Editing a nanobody against an archaeal DUF1858 protein

The target is a DUF1858 domain-containing protein from Archaea.

Target sequence: MKTKKRALKQLVTKNMKIMEVIERFPEVAPILMSYGLHCVGCYVSDIETIGQGAMNHGIDEETIDMMIKDANQIVLEGIKESDIDNRAN

Starting nanobody, numbered sequentially along the chain: QVQLQESGGGLVQAGGSLRLSCAASGSTVSGNPVTWYRQAPGKQREWVATMNSLGRTAYASSVEGRFTLSRDNAKNTVYLQMNSLKPEDTAVYYCNLIQGGKLYWGQGTQVTVSS

Folding the sequences together gives this model.
Amino acid sequence: MKTKKRALKQLVTKNMKIMEVIERFPEVAPILMSYGLHCVGCYVSDIETIGQGAMNHGIDEETIDMMIKDANQIVLEGIKESDIDNRAN
Amino acid sequence: QVQLQESGGGLVQAGGSLRLSCAASGSTVSGNPVTWYRQAPGKQREWVATMNSLGRTAYASSVEGRFTLSRDNAKNTVYLQMNSLKPEDTAVYYCNLIQGGKLYWGQGTQVTVSS
Repeated sequence: MKTKKRALKQLVTKNMKIMEVIERFPEVAPILMSYGLHCVGCYVSDIETIGQGAMNHGIDEETIDMMIKDANQIVLEGIKESDIDNRAN
Repeated sequence: QVQLQESGGGLVQAGGSLRLSCAASGSTVSGNPVTWYRQAPGKQREWVATMNSLGRTAYASSVEGRFTLSRDNAKNTVYLQMNSLKPEDTAVYYCNLIQGGKLYWGQGTQVTVSS
């Protein structure tokens, strides 16, 4: 059963390709690995999405939602830190 | 106001063990991602280990099998058990906690592994 929650800004979605997300936001890899996507630290298909990878590892929908939430929180902070570093330098 | 305090660092011989603590106040370690990083002099900060909001863990390949994360919810503390330490593990170790889209950092604790 899917519960409605307050909408969060999503720079990472389950439909995005794993390789694209990791290249744009390297800090997301630890989050994905902690939820069971262990292969993101080694080798991943160019076409596999986060959702497909999660299903291939038996990760249920509610856990996928939490993984995406954790990923977006770390990405949002990473963008803020990068913006500050670029502007300060 | 979230505060993190690392402790447990020190000098140890290669092959030895240390347990680092990351004690939180103003937030809970349960339900929020907590991550350990380390930084050696002249090197970039390196990811070490993460415990996600569900309490599941992942490790950098350089430490997997040697380091173990655990959590004590009653003490609101995350631990990093470091076994089979090597000189290349020498660094300042930092924990951070993510809550509400904001990162909170500890001050760091020095770990020095002598050969």

All structures and binding outcomes here come from computation, and none has been measured.

What does S53F do in the binder's CDR2 loop, where the serine hydrogen-bonds to target D70 through both side chain and backbone? Prediction: the modelled interface deteriorates, and the binder has no reliable placement. A phenyl ring cannot replace the hydroxyl's bond and may be too bulky here.

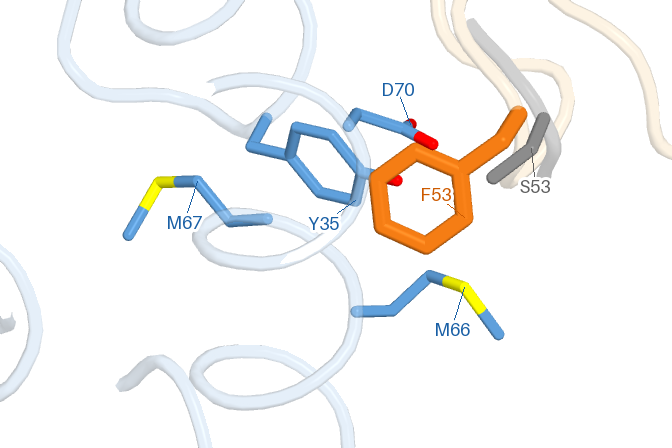
S53F overlaid on the earlier pose near target Y35, M66, M67 and D70, with the old side chain gray, the new one orange and target residues blue. These views use one predicted model apiece and draw its polar contacts as dashes; some don't hold up in repeat predictions, and the text doesn't count them.

Next door, binder L54 rests against target Y35. How does L54W fare? Prediction: the modelled interface gets worse, leaving the docking uncertain. Tryptophan's rigid double ring may fit less easily than leucine.

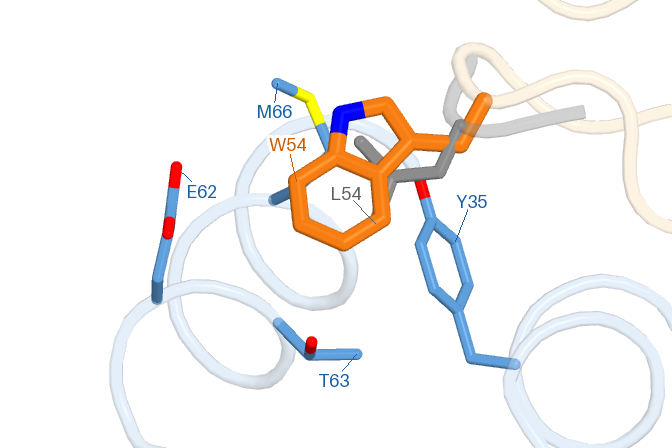
L54W with target Y35, E62, T63 and M66.

Binder R56, also in CDR2, only grazes target S34, Y35 and T63. What happens when R56E reverses its charge? Prediction: the modelled interface deteriorates, and no dependable pose emerges. A long, charged side chain may be awkward here, though the contacts do not establish why.

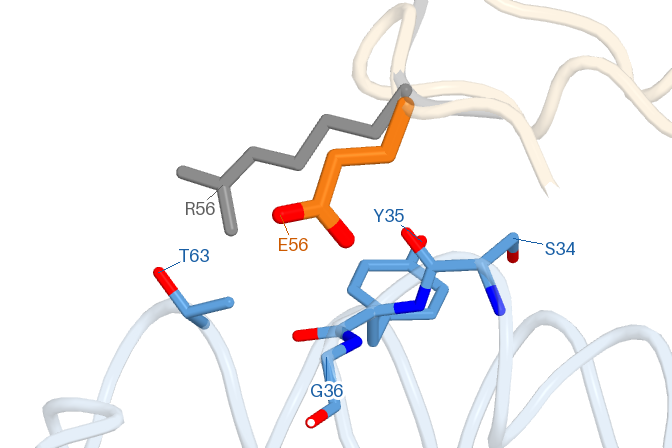
R56E overlaid on the earlier pose near target S34, Y35, G36 and T63.

What about A58L, which enlarges a CDR2 residue lying against target M33 and S34? Prediction: again the modelled interface deteriorates, with the binder's position unresolved. The space that holds a methyl group is probably too shallow for leucine.

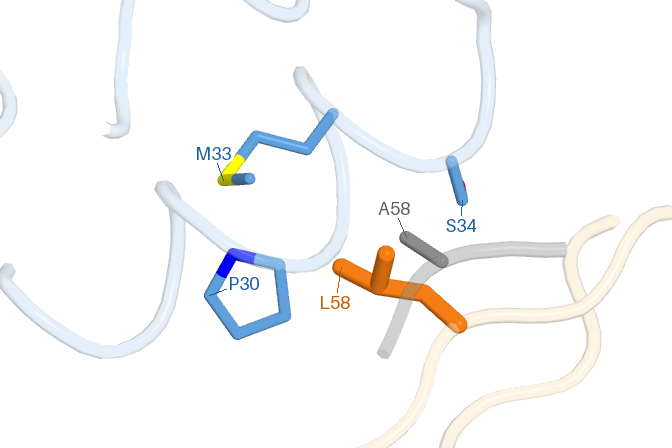
A58L with target P30, M33 and S34.

How does R56G fare, removing the arginine that brushes target S34, Y35 and T63? Prediction: the modelled interface improves greatly, and this design becomes the reference, the best so far and the base for further edits. The glycine only skims target S34, but binder P33 now packs against target I31, and the backbone of binder L103 hydrogen-bonds to target E77. Losing the long side chain, or gaining backbone freedom, may let the whole binder settle better.

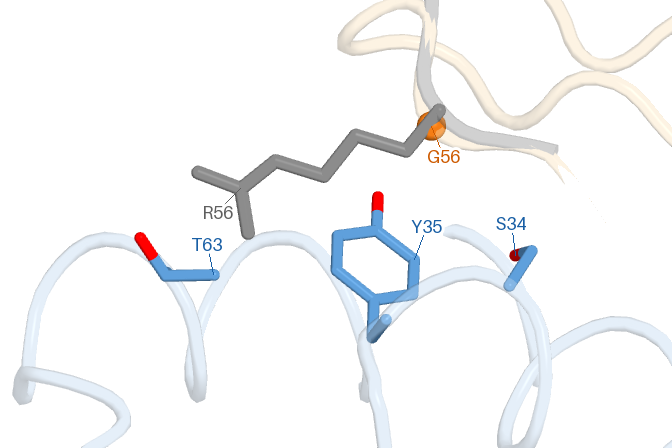
R56G with target S34, Y35 and T63.

In this reference, binder S53 hydrogen-bonds to target Y35 as well as D70. What does glycine do here, in S53G? Prediction: the modelled interface deteriorates. Position 53 keeps no consistent contact, and the two contacts just gained by binder P33 and L103 disappear. The serine seems to steady the binder well beyond its own loop.

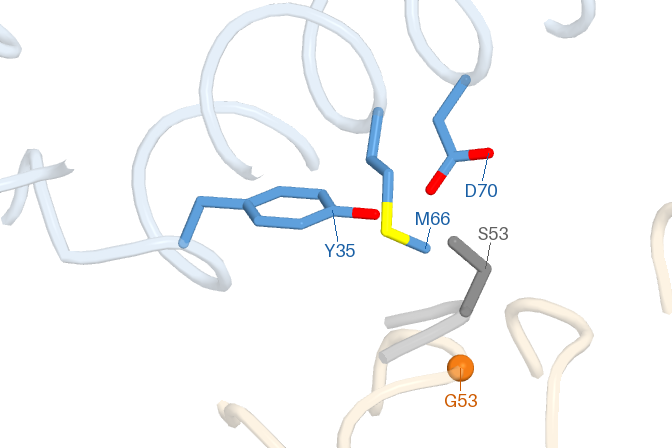
S53G with target Y35, M66 and D70.

In CDR1, binder P33 sits against target I31 and D70. What comes of P33I? Prediction: the modelled interface improves, so P33I joins R56G in the reference. Isoleucine keeps both contacts and reaches target I74 too. Its branched hydrocarbon side chain likely covers the two target isoleucines better than proline's compact ring.

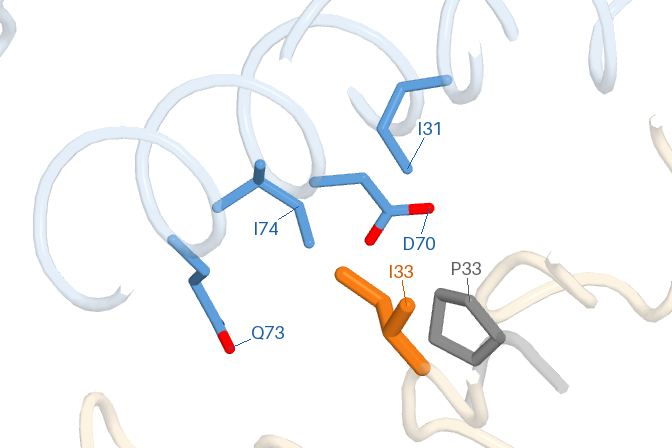
P33I with target I31, D70, Q73 and I74.

Binder L54 now lies against target Y35 and M66. How does L54F compare? Prediction: the modelled interface worsens. Phenylalanine touches the same two residues, so the contacts alone do not explain the loss. Together with the tryptophan result, it suggests that leucine's shape suits this spot better than an aromatic ring.

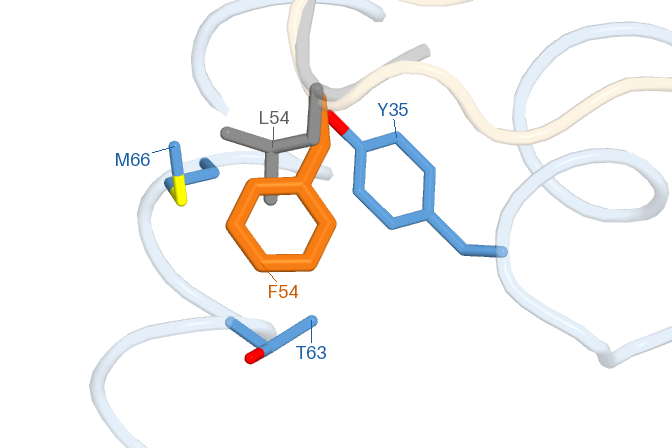
L54F with target Y35, T63 and M66.

What follows from S53Y, which moves the hydroxyl that bonds to target Y35 and D70 onto a ring? Prediction: the modelled interface deteriorates sharply, and the binder cannot be placed with confidence. Tyrosine probably holds its hydroxyl too far from the backbone to stand in for serine.

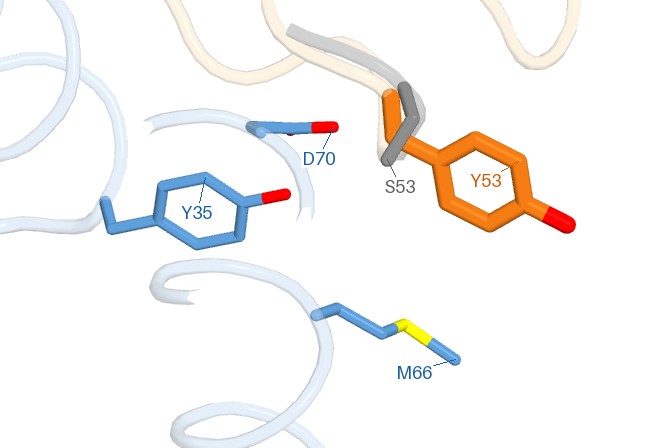
S53Y with target Y35, M66 and D70.

Binder T57 in CDR2 has only glancing contact with target M33 and S34. Does T57I matter? Prediction: the modelled interface is essentially unchanged, and the reference keeps threonine. Isoleucine meets the same residues just as lightly, so its extra hydrophobic surface apparently goes unused.

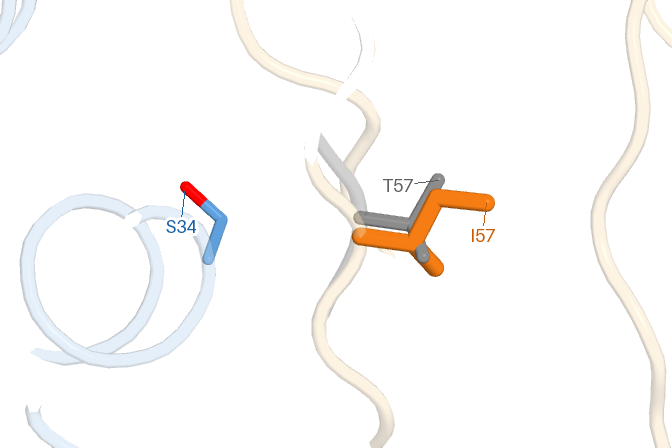
T57I with target S34.

What if S53D puts an acid in place of the serine bonded to target Y35 and D70? Prediction: the modelled interface suffers a large loss, with no trustworthy pose. Aspartate is fairly small, but its negative charge likely repels target D70, and it lacks serine's donor hydroxyl.

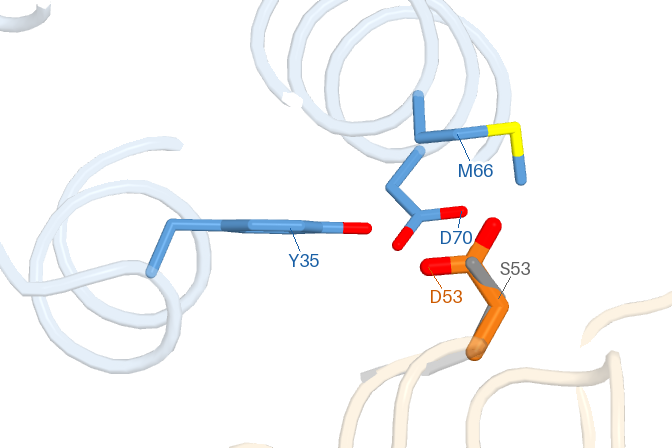
S53D overlaid on the earlier pose near target Y35, M66 and D70.

How does A58G fare, taking away the methyl group that rests on target M33 and S34? Prediction: the modelled interface holds about level, and alanine stays. Glycine makes only faint contact with those residues, while the binder's framework residue W47 picks up target M33, perhaps compensating. This position seems to tolerate shrinking better than growing.

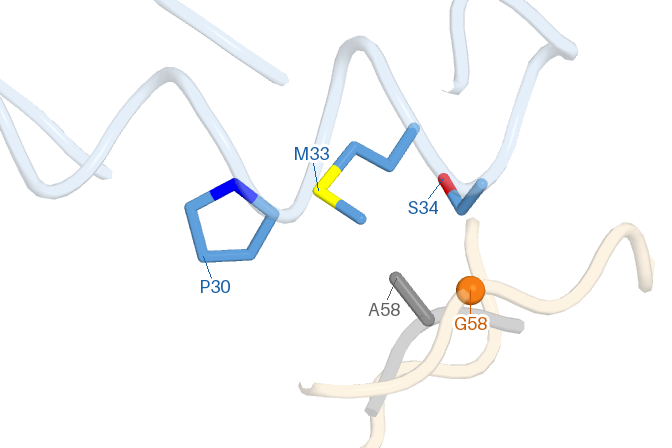
A58G with target P30, M33 and S34.

Binder N52 in CDR2 hydrogen-bonds to both side chain and backbone of target S34, and packs against S34 and Y35. What is the effect of N52V? Prediction: the modelled interface deteriorates severely. Valine packs against target I31, S34 and Y35, and the backbone of binder A58 gains a hydrogen bond to S34, but the asparagine's bonds are gone. Added packing apparently cannot replace an amide matched to these polar groups.

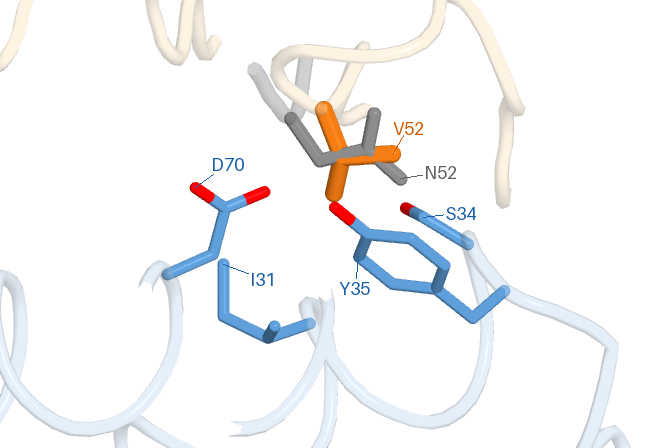
N52V with target I31, S34, Y35 and D70.

What does a positive charge do in S53K, replacing the serine that bonds to target Y35 and D70? Prediction: the modelled interface becomes far worse. Lysine packs against target D70, forms a salt bridge with it and hydrogen-bonds to target Q73, yet the serine's hydrogen bonds are lost. Across all five replacements, the likeliest requirement is a short, neutral hydrogen-bond donor, which even a complementary charge does not replace.

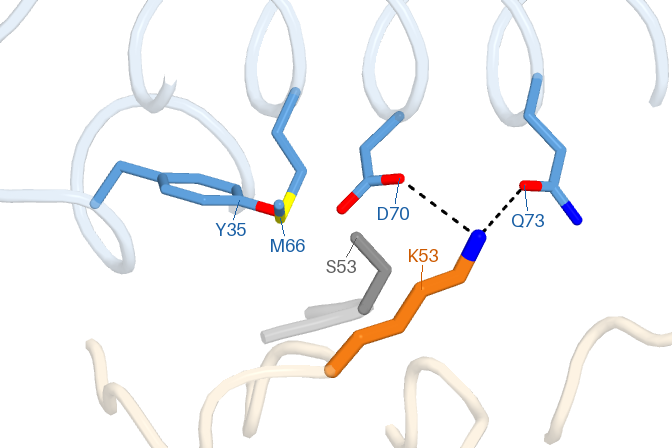
S53K with target Y35, M66, D70 and Q73.

Binder G56 is only just in contact with target S34. What does G56R do now that the binder carries I33? Prediction: the modelled interface deteriorates. Arginine once more grazes target S34, Y35 and T63, and binder W47 gains contact with target M33. These contacts do not account for the drop, but glycine comes out ahead with either proline or isoleucine at binder position 33.

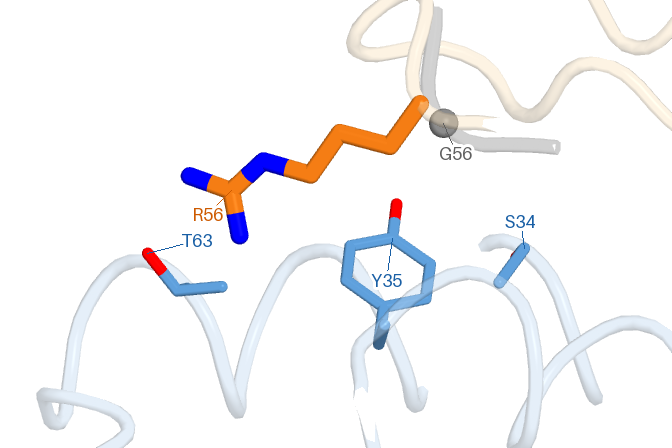
G56R with target S34, Y35 and T63.

In CDR3, binder G101 lightly brushes target Q73, E77 and K80. Does G101N make a difference? Prediction: the modelled interface stays much the same, and the edit is not kept. Asparagine makes only marginal contact with target E77 and K80, suggesting that its amide finds no steady partner.

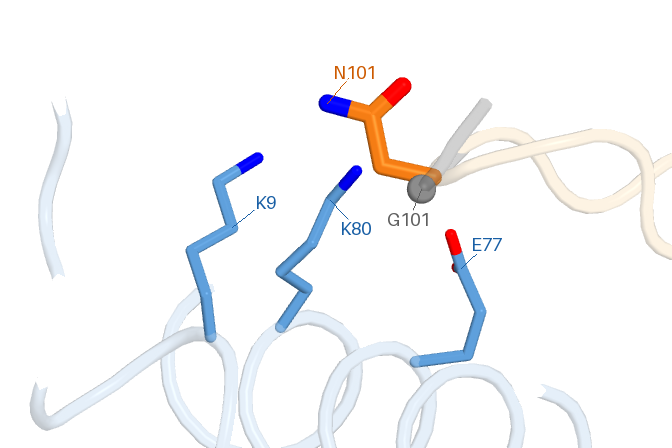
G101N with target K9, E77 and K80.

The best design overall is R56G+P33I. Its modelled interface is far better than the starting one, although the prediction carries only moderate confidence.

Final sequence: QVQLQESGGGLVQAGGSLRLSCAASGSTVSGNIVTWYRQAPGKQREWVATMNSLGGTAYASSVEGRFTLSRDNAKNTVYLQMNSLKPEDTAVYYCNLIQGGKLYWGQGTQVTVSS

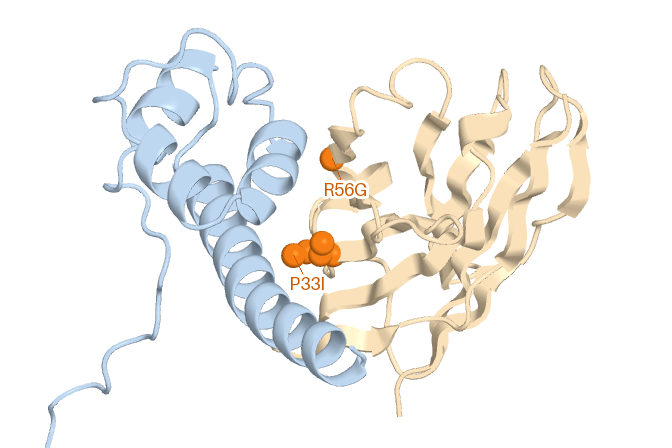
The whole final complex, with the target pale blue, the binder pale orange and the side chains that differ from the start as orange spheres.

On this helical face of the target, the predictions favor precise polar contacts with moderately sized hydrophobic residues around them. Binder N52 supplies an amide for target S34, and binder S53 a small hydroxyl for target Y35 and D70. Isoleucine at binder position 33 covers target I31 and I74, while leucine at 54 fits against target Y35 and M66. Glycine is preferred at binder position 56, and either alanine or glycine suits 58.

Other contacts support the final model but are not tested by any step. Binder W47 lies against target P30, and binder I98 against target Q73, I74 and E77. The backbones of binder K102 and L103 hydrogen-bond to target E77, and L103 also packs against target E77 and E81.

In the binder, the predictions argue against trading the amide at 52 for a hydrophobic group, and against rings, charges or glycine at 53. They also disfavor aromatics at 54, long charged side chains at 56 and extra bulk at 58. The edits tried at the lightly touching positions 57 and 101 bring no predicted gain.